# Nanobody substitutions against a Brachyspira DUF4325 protein

The starting nanobody covered a surface of short helices, loops and a strand on a DUF4325 domain-containing protein from Brachyspira, where charged side chains mix with hydrophobic ones. None of these binders was made or assayed; all structures and effects on binding are predictions.

Target sequence: MKLVKKYIVLYKDFSPSPFGRYRTDSDVSGEVFREDCLIPSLNKYDKITINLDKLDGIGPSFWDEAFAGLIIHKNYTLDEINKKIQFECSDDKFLIKYIKSFMEKASNLVKK

Starting nanobody: EVQLVESGGGLVQAGGSLRLSCVASGILIGNHILAWYRQPPGNERDWVATIVGRSTNYADSVKGRFTVSRDNAKNTLYLQMNSLEPEDTATYYCWDNRNDIWGQGTLVTVSS

Predicted starting complex, target first:
């Protein structure tokens, strides 16, 4: 069964302080978010909106593993991700660009 | 079929305690991201608590009073509610992020 949209508030629906890269680093790591939230959601919905409000000081390893990991480990293309995932953030105008930079780097690496 | 069934709601005096249960059937809740939400009469559904692995997170209005936990052997999510206030009156729902399913809800009424 394929549904149209899912809305995820990272602060509420996952963690206010996501941390680390792998499951062995923390229960709220990038690998955990990718595998246990993103992938199931991408399999079930055409489009996912991820709200990033209220997050502060989240390290690069989390963002890289969660989102760039879709490209590196799960065979998504950047174009597929851009069609299926929309980011919202009202309190940090640079965060979305920061996250997208990890995915752009990963996309360039796998094209080689 | 996959179902979540809440129980444990009822009428309680302010300052009292209740423990809610959410029993899953048709799935094992293992490593699922799980949450409690509540809907006060005449209002929208509000977030209460989320559990990811052993990591827990709470809405500000319930921090220090409510505790979310799970027992994977019983396939059950719990919400321990202490120091209840009339403002906690609501129908409480459990939510499984992975399957994006909700229970039918259990009513909690807190009298002054």
């Amino acid at each position: 069964m394929k549904l149209v949209k899912k809305y995820i508030v990272l602060y509420k629906d996952f963690s206010p302080s996501p941390f680390g890269r792998y499951r062995t680093d923390s229960d709220v790591s990038g690998e955990v978010f990718r595998e246990d939230c993103l992938i199931p959601s991408l399999n079930k919905y055409d489009k996912i909106t991820i709200n990033l409000d209220k997050l502060d000081g989240i390290g690069p390893s989390f963002w890289d593993e969660a989102f760039a990991g879709l490209i590196i480990h799960k065979n998504y293309t950047l174009d597929e991700i851009n069609k299926k995932i929309q980011f919202e953030c009202s309190d940090d105008k640079f965060l979305i660009k920061y996250i997208k930079s990890f995915m752009e780097k990963a996309s360039n690496l796998v094209k080689k | 079929e996959v179902q979540l069934v809440e129980s444990g709601g009822g009428l309680v005096q302010a300052g009292g305690s209740l423990r809610l249960s959410c029993v899953a059937s048709g799935i094992l809740i293992g490593n699922h991201i799980l949450a409690w939400y509540r809907q006060p009469p005449g209002n929208e559904r509000d977030w209460v608590a989320t559990i990811v692995g052993r990591s827990t997170n709470y809405a500000d209005s319930v921090k220090g009073r409510f505790t979310v936990s799970r027992d994977n052997a019983k396939n059950t999510l719990y919400l321990q509610m202490n120091s209840l206030e009339p403002e906690d009156t609501a129908t409480y729902y459990c939510w499984d992020n992975r399957n994006d399913i909700w229970g039918q809800g259990t009513l909690v009424t807190v009298s002054s």

Numbering is sequential along each chain and follows no antibody scheme. Each variant was built on and compared with the reference, the best design up to that point. Residues belong to the binder unless marked as the target's.

## 1. R54L, N97D and N99V

Arg54 (CDR2), Asn97 and Asn99 (both CDR3) made backbone hydrogen bonds to target Asp27, Lys6 and Lys44, respectively. The variant scored far below the reference. The model could not place it reliably, and no single substitution could be blamed.

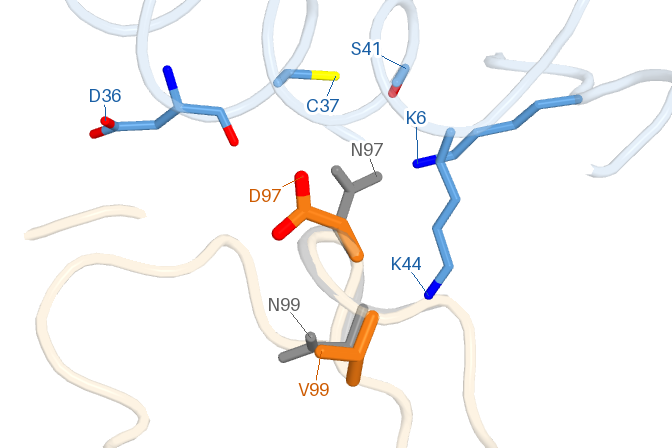
N97D and N99V overlaid on the reference pose near target Lys6 and Lys44, with old side chains gray, new ones orange and target residues blue. These views use one predicted model apiece and draw its polar contacts as dashes; the description keeps to bonds found in a majority of the models.

## 2. V52L, N57L and W95R

In CDR2, Val52 packed against target Phe14 and Val28, while Asn57 bonded to the target's Tyr11 backbone and touched its Pro16. Trp95 (CDR3) rested on target Asp13. By the model, this variant was much less likely to bind. Its position was uncertain, leaving the cause open.

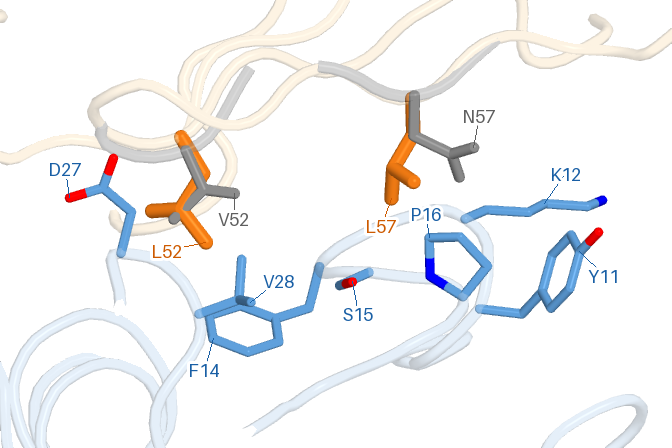
V52L and N57L overlaid on the reference pose near target Tyr11, Phe14, Pro16 and Val28.

## 3. T50Y, V52Y and N57I

Thr50 (CDR2) bonded to the target's Lys12 backbone and touched its Asp13; Val52 and Asn57 lay against target Phe14 and Pro16, respectively. The variant came out far behind in the prediction. No dependable pose emerged, and the enlarged side chains may have crowded this loop in combination.

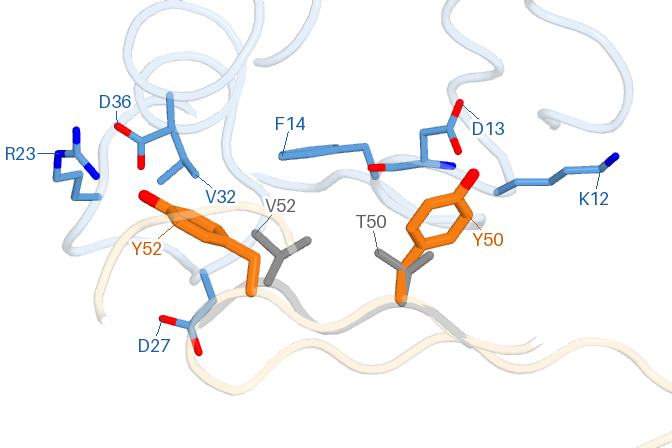
V52Y and T50Y overlaid on the reference pose near target Lys12, Asp13 and Phe14.

## 4. I33E, T50S and N57V

Ile33 (CDR1) packed against target Phe14, Asp36 and Cys37, while Thr50 and Asn57 bonded to the target's backbone. The result was greatly inferior by the score, with no settled pose. Glutamate may suit a partly hydrophobic site flanked by aspartates poorly, though it was not tried alone.

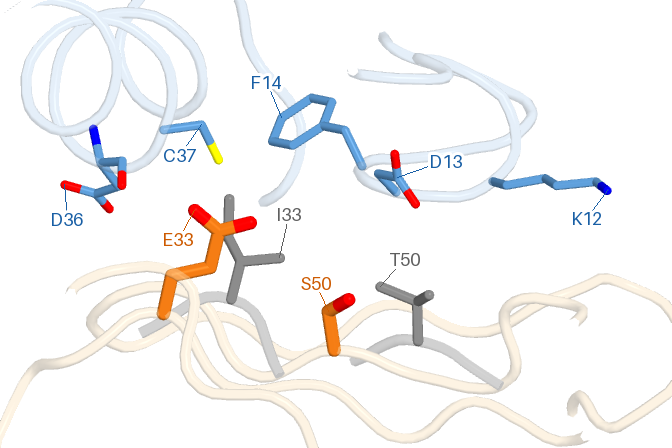
I33E and T50S near target Asp13, Phe14, Asp36 and Cys37.

## 5. S55Y, N97G and R98L

Ser55 (CDR2) grazed target Asp27 and Val28, Asn97 bonded to target Lys6, and Arg98 (CDR3) lay against target Pro40. This combination scored far below the reference. Its placement was unreliable; losing polar CDR3 side chains beside a charged surface possibly contributed.

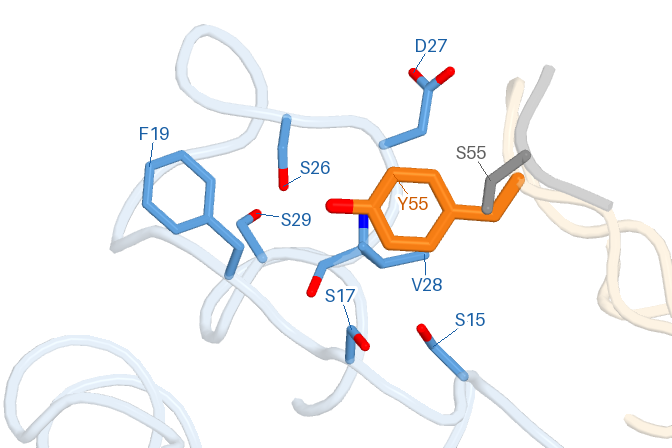
S55Y overlaid on the reference pose near target Ser26, Asp27 and Val28.

## 6. G53Y, R98L and N99Y

Gly53 (CDR2) only brushed target Asp27, Arg98 touched target Pro40, and the Asn99 backbone bonded to target Lys44. The prediction put the variant far behind.

Tyr53 hydrogen-bonded to target Arg23 and Asp36 and packed against target Asp27 and Val32. Leu98 and Tyr99 kept their predecessors' contacts, but Ile33 left target Asp36 and Cys37, and Thr50 left target Asp13. Removing arginine's charge near target Asp36 may have mattered, although the contacts did not clearly explain the decline.

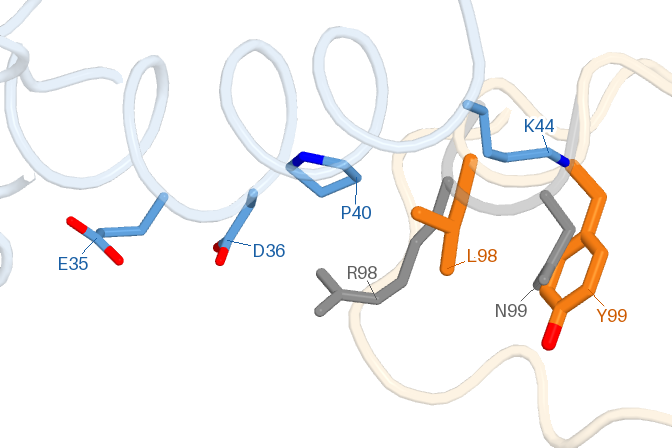
R98L and N99Y near target Glu35, Asp36, Pro40 and Lys44.

## 7. T50E

Thr50 sat against target Asp13 and bonded to the backbone of target Lys12. With glutamate there, the nanobody was much less likely to bind, by the model, and had no reliable pose. The site probably suits compact, neutral threonine better than a long acid beside an aspartate.

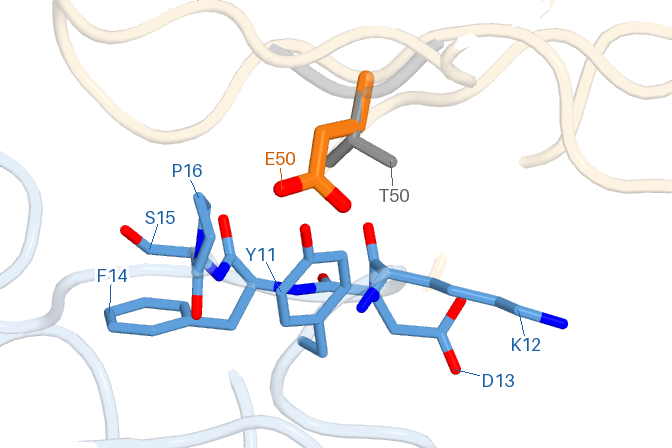
T50E overlaid on the reference pose near target Lys12, Asp13 and Phe14.

## 8. I33Y

Ile33 supplied a branched hydrocarbon against target Phe14, Asp36 and Cys37. The tyrosine variant was far inferior by the score. It could not be placed with confidence, suggesting that a large, rigid ring fitted badly in the space isoleucine had filled.

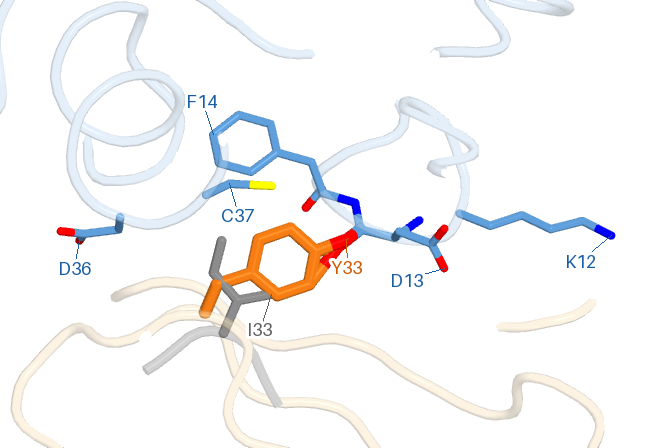
I33Y near target Phe14, Asp36 and Cys37.

## 9. N31T, N57S and N99D

Asn31 (CDR1) grazed target Arg23 and Asp36. Asn57 contacted target Tyr11 and Pro16, and the Asn99 backbone bonded to target Lys44. The variant scored far above the reference and replaced it, carrying all three substitutions forward.

Thr31 grazed only target Asp36, Ser57 kept target Pro16 but lost the Tyr11 bond, and Asp99 retained the backbone bond. Asn97 gained a hydrogen bond to the target's Asp13 backbone and Asp100 (CDR3) settled against target Lys6, while Thr50 left target Asp13. Added negative charge near the target's lysines may have helped seat CDR3, but no substitution was isolated.

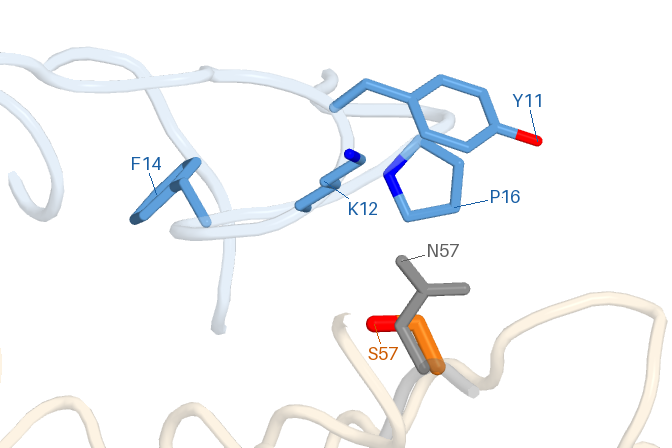
N57S near target Tyr11, Lys12, Phe14 and Pro16.

## 10. S55L, N97Q and R98L

Ser55 skimmed target Asp27 and Val28. Asn97 bonded to target Lys6 and Asp13, and Arg98 now formed a salt bridge with target Asp36. The variant came out far behind in the prediction.

The nanobody adopted a different pose, with Leu55 on target Leu95, Gln97 against target Tyr98, Ser101 and Phe102, and Leu98 on target Lys97. Disrupting the polar contacts of CDR3 plausibly released it from the original site.

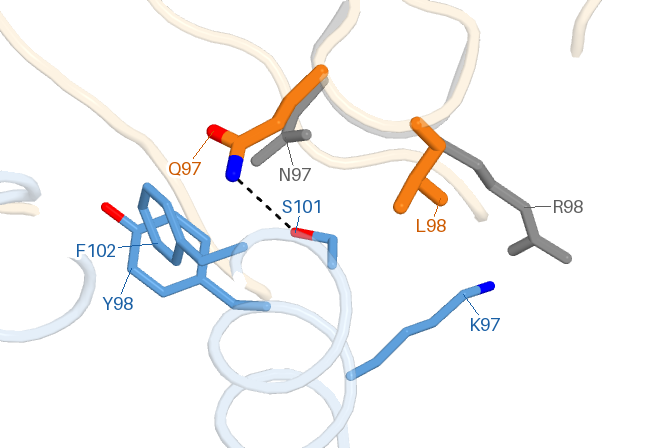
N97Q and R98L near target Lys97, Tyr98, Ser101 and Phe102, with the previous binder overlaid on the variant's pose.

## 11. L28N

Leu28 (CDR1) had no lasting contact with the target. By the model, the asparagine variant was more likely to bind, and it became the reference. Asn28 made no lasting contact either, so the interface did not explain the gain; an effect on loop conformation is possible.

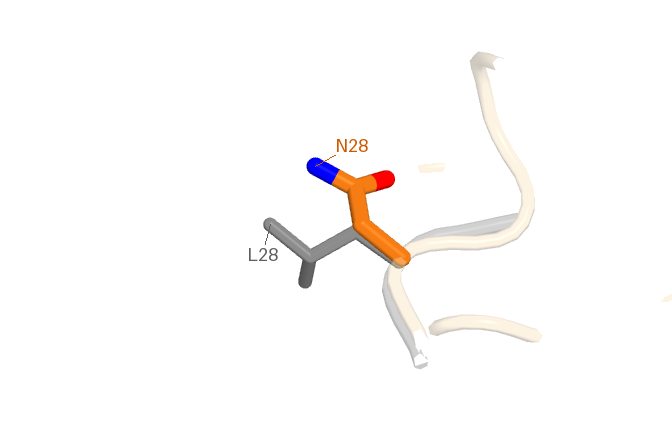
L28N, with no target residue close enough to be drawn.

## 12. T31K, S55M and D100W

Thr31 and Ser55 lightly touched target Asp36 and Asp27, respectively. Asp100 lay against target Lys6 and hydrogen-bonded to target Tyr45. The variant scored far below the reference and lacked a trustworthy pose. Tryptophan removed an acid beside a lysine, one plausible cause among the three changes.

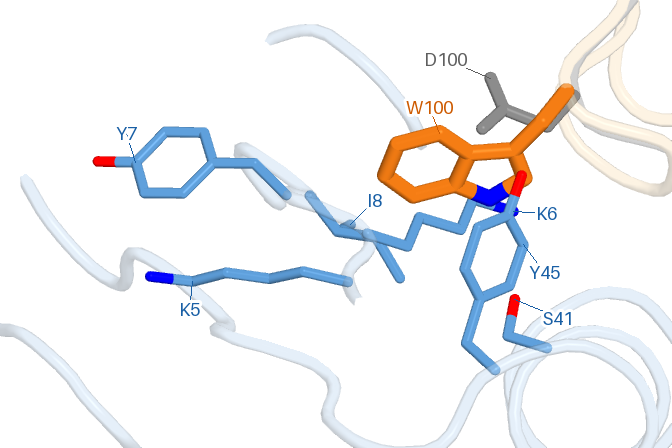
D100W overlaid on the reference pose near target Lys6 and Tyr45.

## 13. I33S, G53D and I101F

Ile33 packed against target Phe14, Asp36 and Cys37, whereas Gly53 and Ile101 (CDR3) only grazed target Asp27 and Lys44, respectively. This set was much inferior by the score, and its pose was unresolved. Lost hydrophobic packing or repulsion between Asp53 and target Asp27 could have contributed.

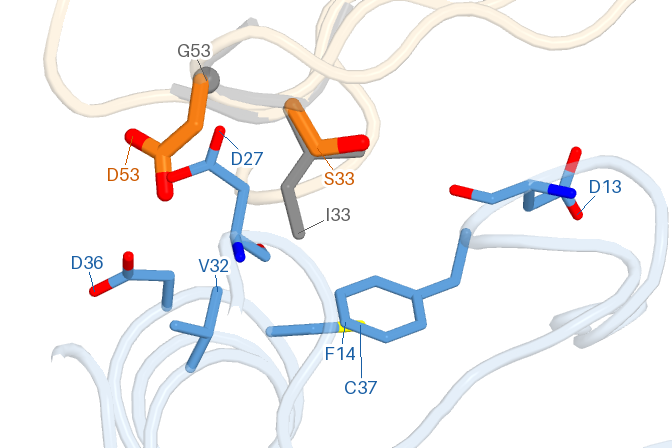
I33S and G53D overlaid on the reference pose near target Phe14, Asp27 and Asp36.

## 14. N97A

Asn97 bonded to target Lys6 through both backbone and side chain, and also to the target's Asp13 backbone. Alanine left the nanobody much less likely to bind, by the model. Only the backbone bond to target Lys6 survived, suggesting that the asparagine amide was an important anchor.

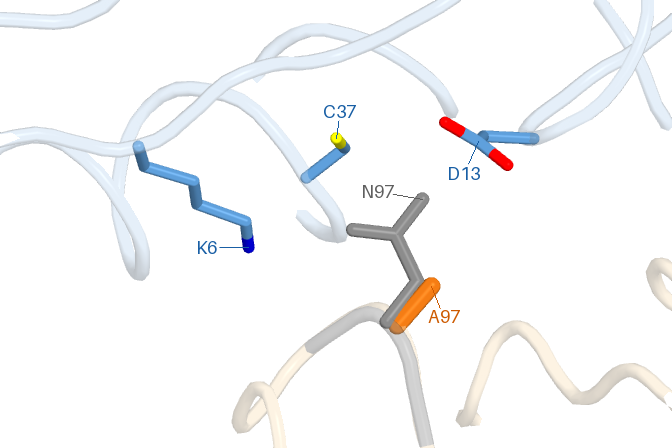
N97A near target Lys6, Asp13 and Cys37.

## 15. I33Y, T50P and N97S

Ile33 and Thr50 both touched target Phe14, and Asn97 linked target Lys6 and Asp13. The variant fell far behind in the prediction, with no credible placement. I33Y had been damaging alone and may have sufficed here.

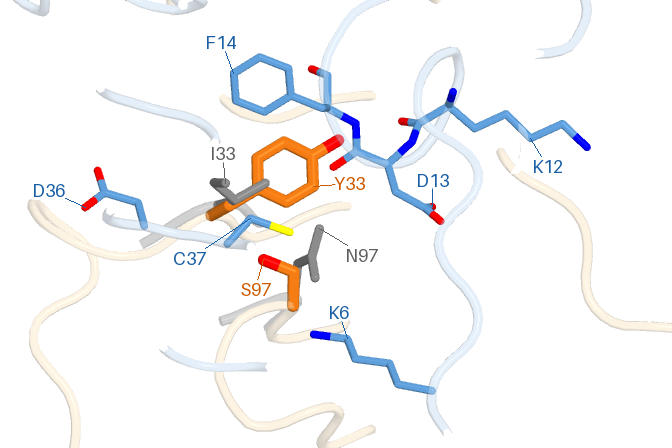
I33Y and N97S overlaid on the reference pose near target Lys6, Asp13 and Phe14.

## 16. T31R, T50N and R54Q

Thr31 brushed target Asp36, Thr50 contacted target Lys12 and Phe14, and Arg54 now formed a salt bridge with target Asp27. The variant scored far below the reference. Its pose was uncertain; losing arginine's charge or threonine's shape may have been responsible.

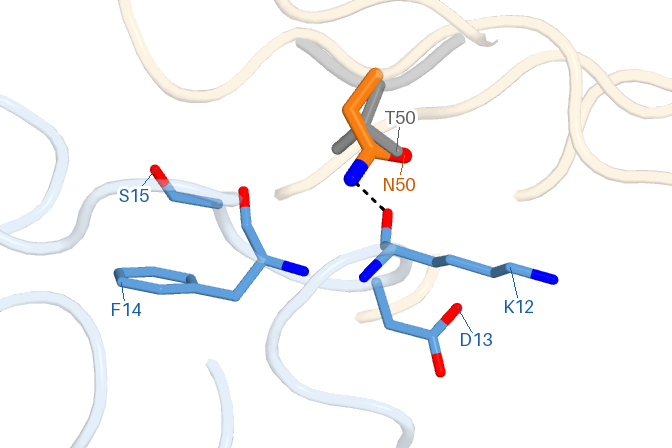
T50N near target Lys12, Asp13 and Phe14.

## 17. V52Y, G53Q and S55G

Val52 packed against target Phe14 and Val28, while Gly53 and Ser55 skimmed target Asp27. The variant came out ahead in the prediction, and all three substitutions were kept.

Tyr52 bonded to the target's Phe14 backbone and packed against its Asp27 and Val28. Gln53 merely grazed target Asp27, which gained a backbone hydrogen bond from Gly55 and packing from Arg54. In the framework, Asp46 formed a salt bridge with target Lys12 and Trp47 reached target Pro16. Ile33 lost target Asp36 and Cys37, and Thr50 lost its bond to target Lys12.

V52Y had also appeared in variant 3, so its effect probably depended on context. Flexible glycine may have let CDR2 accommodate the ring.

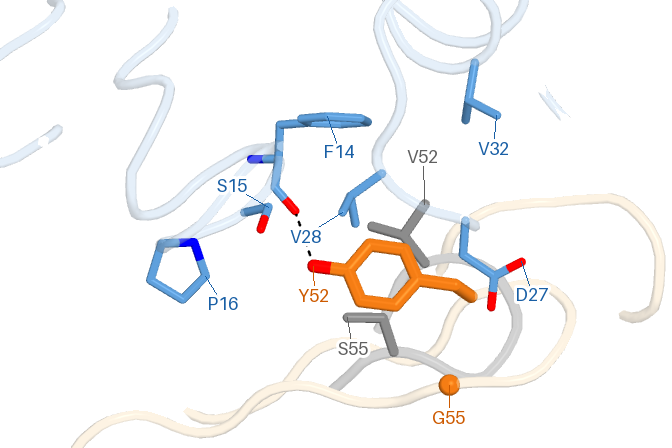
V52Y and S55G near target Phe14, Asp27 and Val28.

## The final design

Variant 17 was the best overall, combining L28N, N31T, V52Y, G53Q, S55G, N57S and N99D. It scored far above the starting nanobody, with a confidently predicted interface.

Final sequence: EVQLVESGGGLVQAGGSLRLSCVASGINIGTHILAWYRQPPGNERDWVATIYQRGTSYADSVKGRFTVSRDNAKNTLYLQMNSLEPEDTATYYCWDNRDDIWGQGTLVTVSS

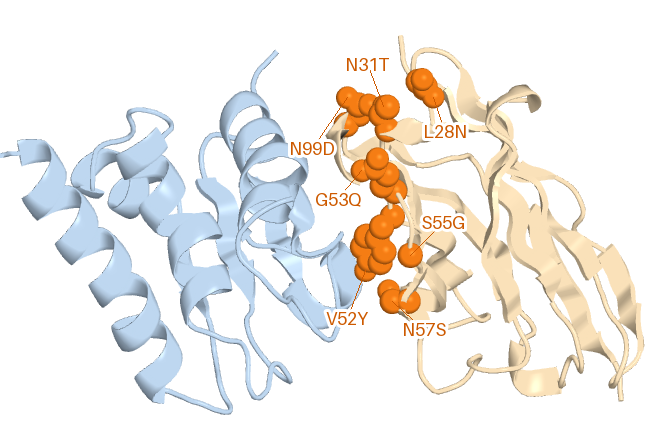
The final complex, with the target pale blue, the binder pale orange and side chains that differ from the start as orange spheres.

## What the predictions favor

The predictions favor a polar CDR3 that complements the target's charges. Asn97 reaches the target's Asp13 backbone, Arg98 pairs with target Asp36, Asp99 bonds through its backbone to target Lys44, and Asp100 engages target Lys6 and Tyr45. In CDR2, they favor Arg54 against target Asp27, Tyr52 beside target Phe14 and Val28, and small residues at 55 and 57. Ile33 provides aliphatic packing on target Phe14. Tyr37 and Trp95 meet target Asp13, while Asp46 and Trp47 meet target Lys12.

Single substitutions argue for keeping Ile33, Thr50 and Asn97, and for polar asparagine over leucine at 28; the other preferences rest on combined changes or modelled contacts. The clearest things to avoid are tyrosine at 33, glutamate at 50 and loss of the amide at 97. Larger side chains at 55 and hydrophobic replacements at 57 or 98–100 appeared only in variants that scored far below their reference.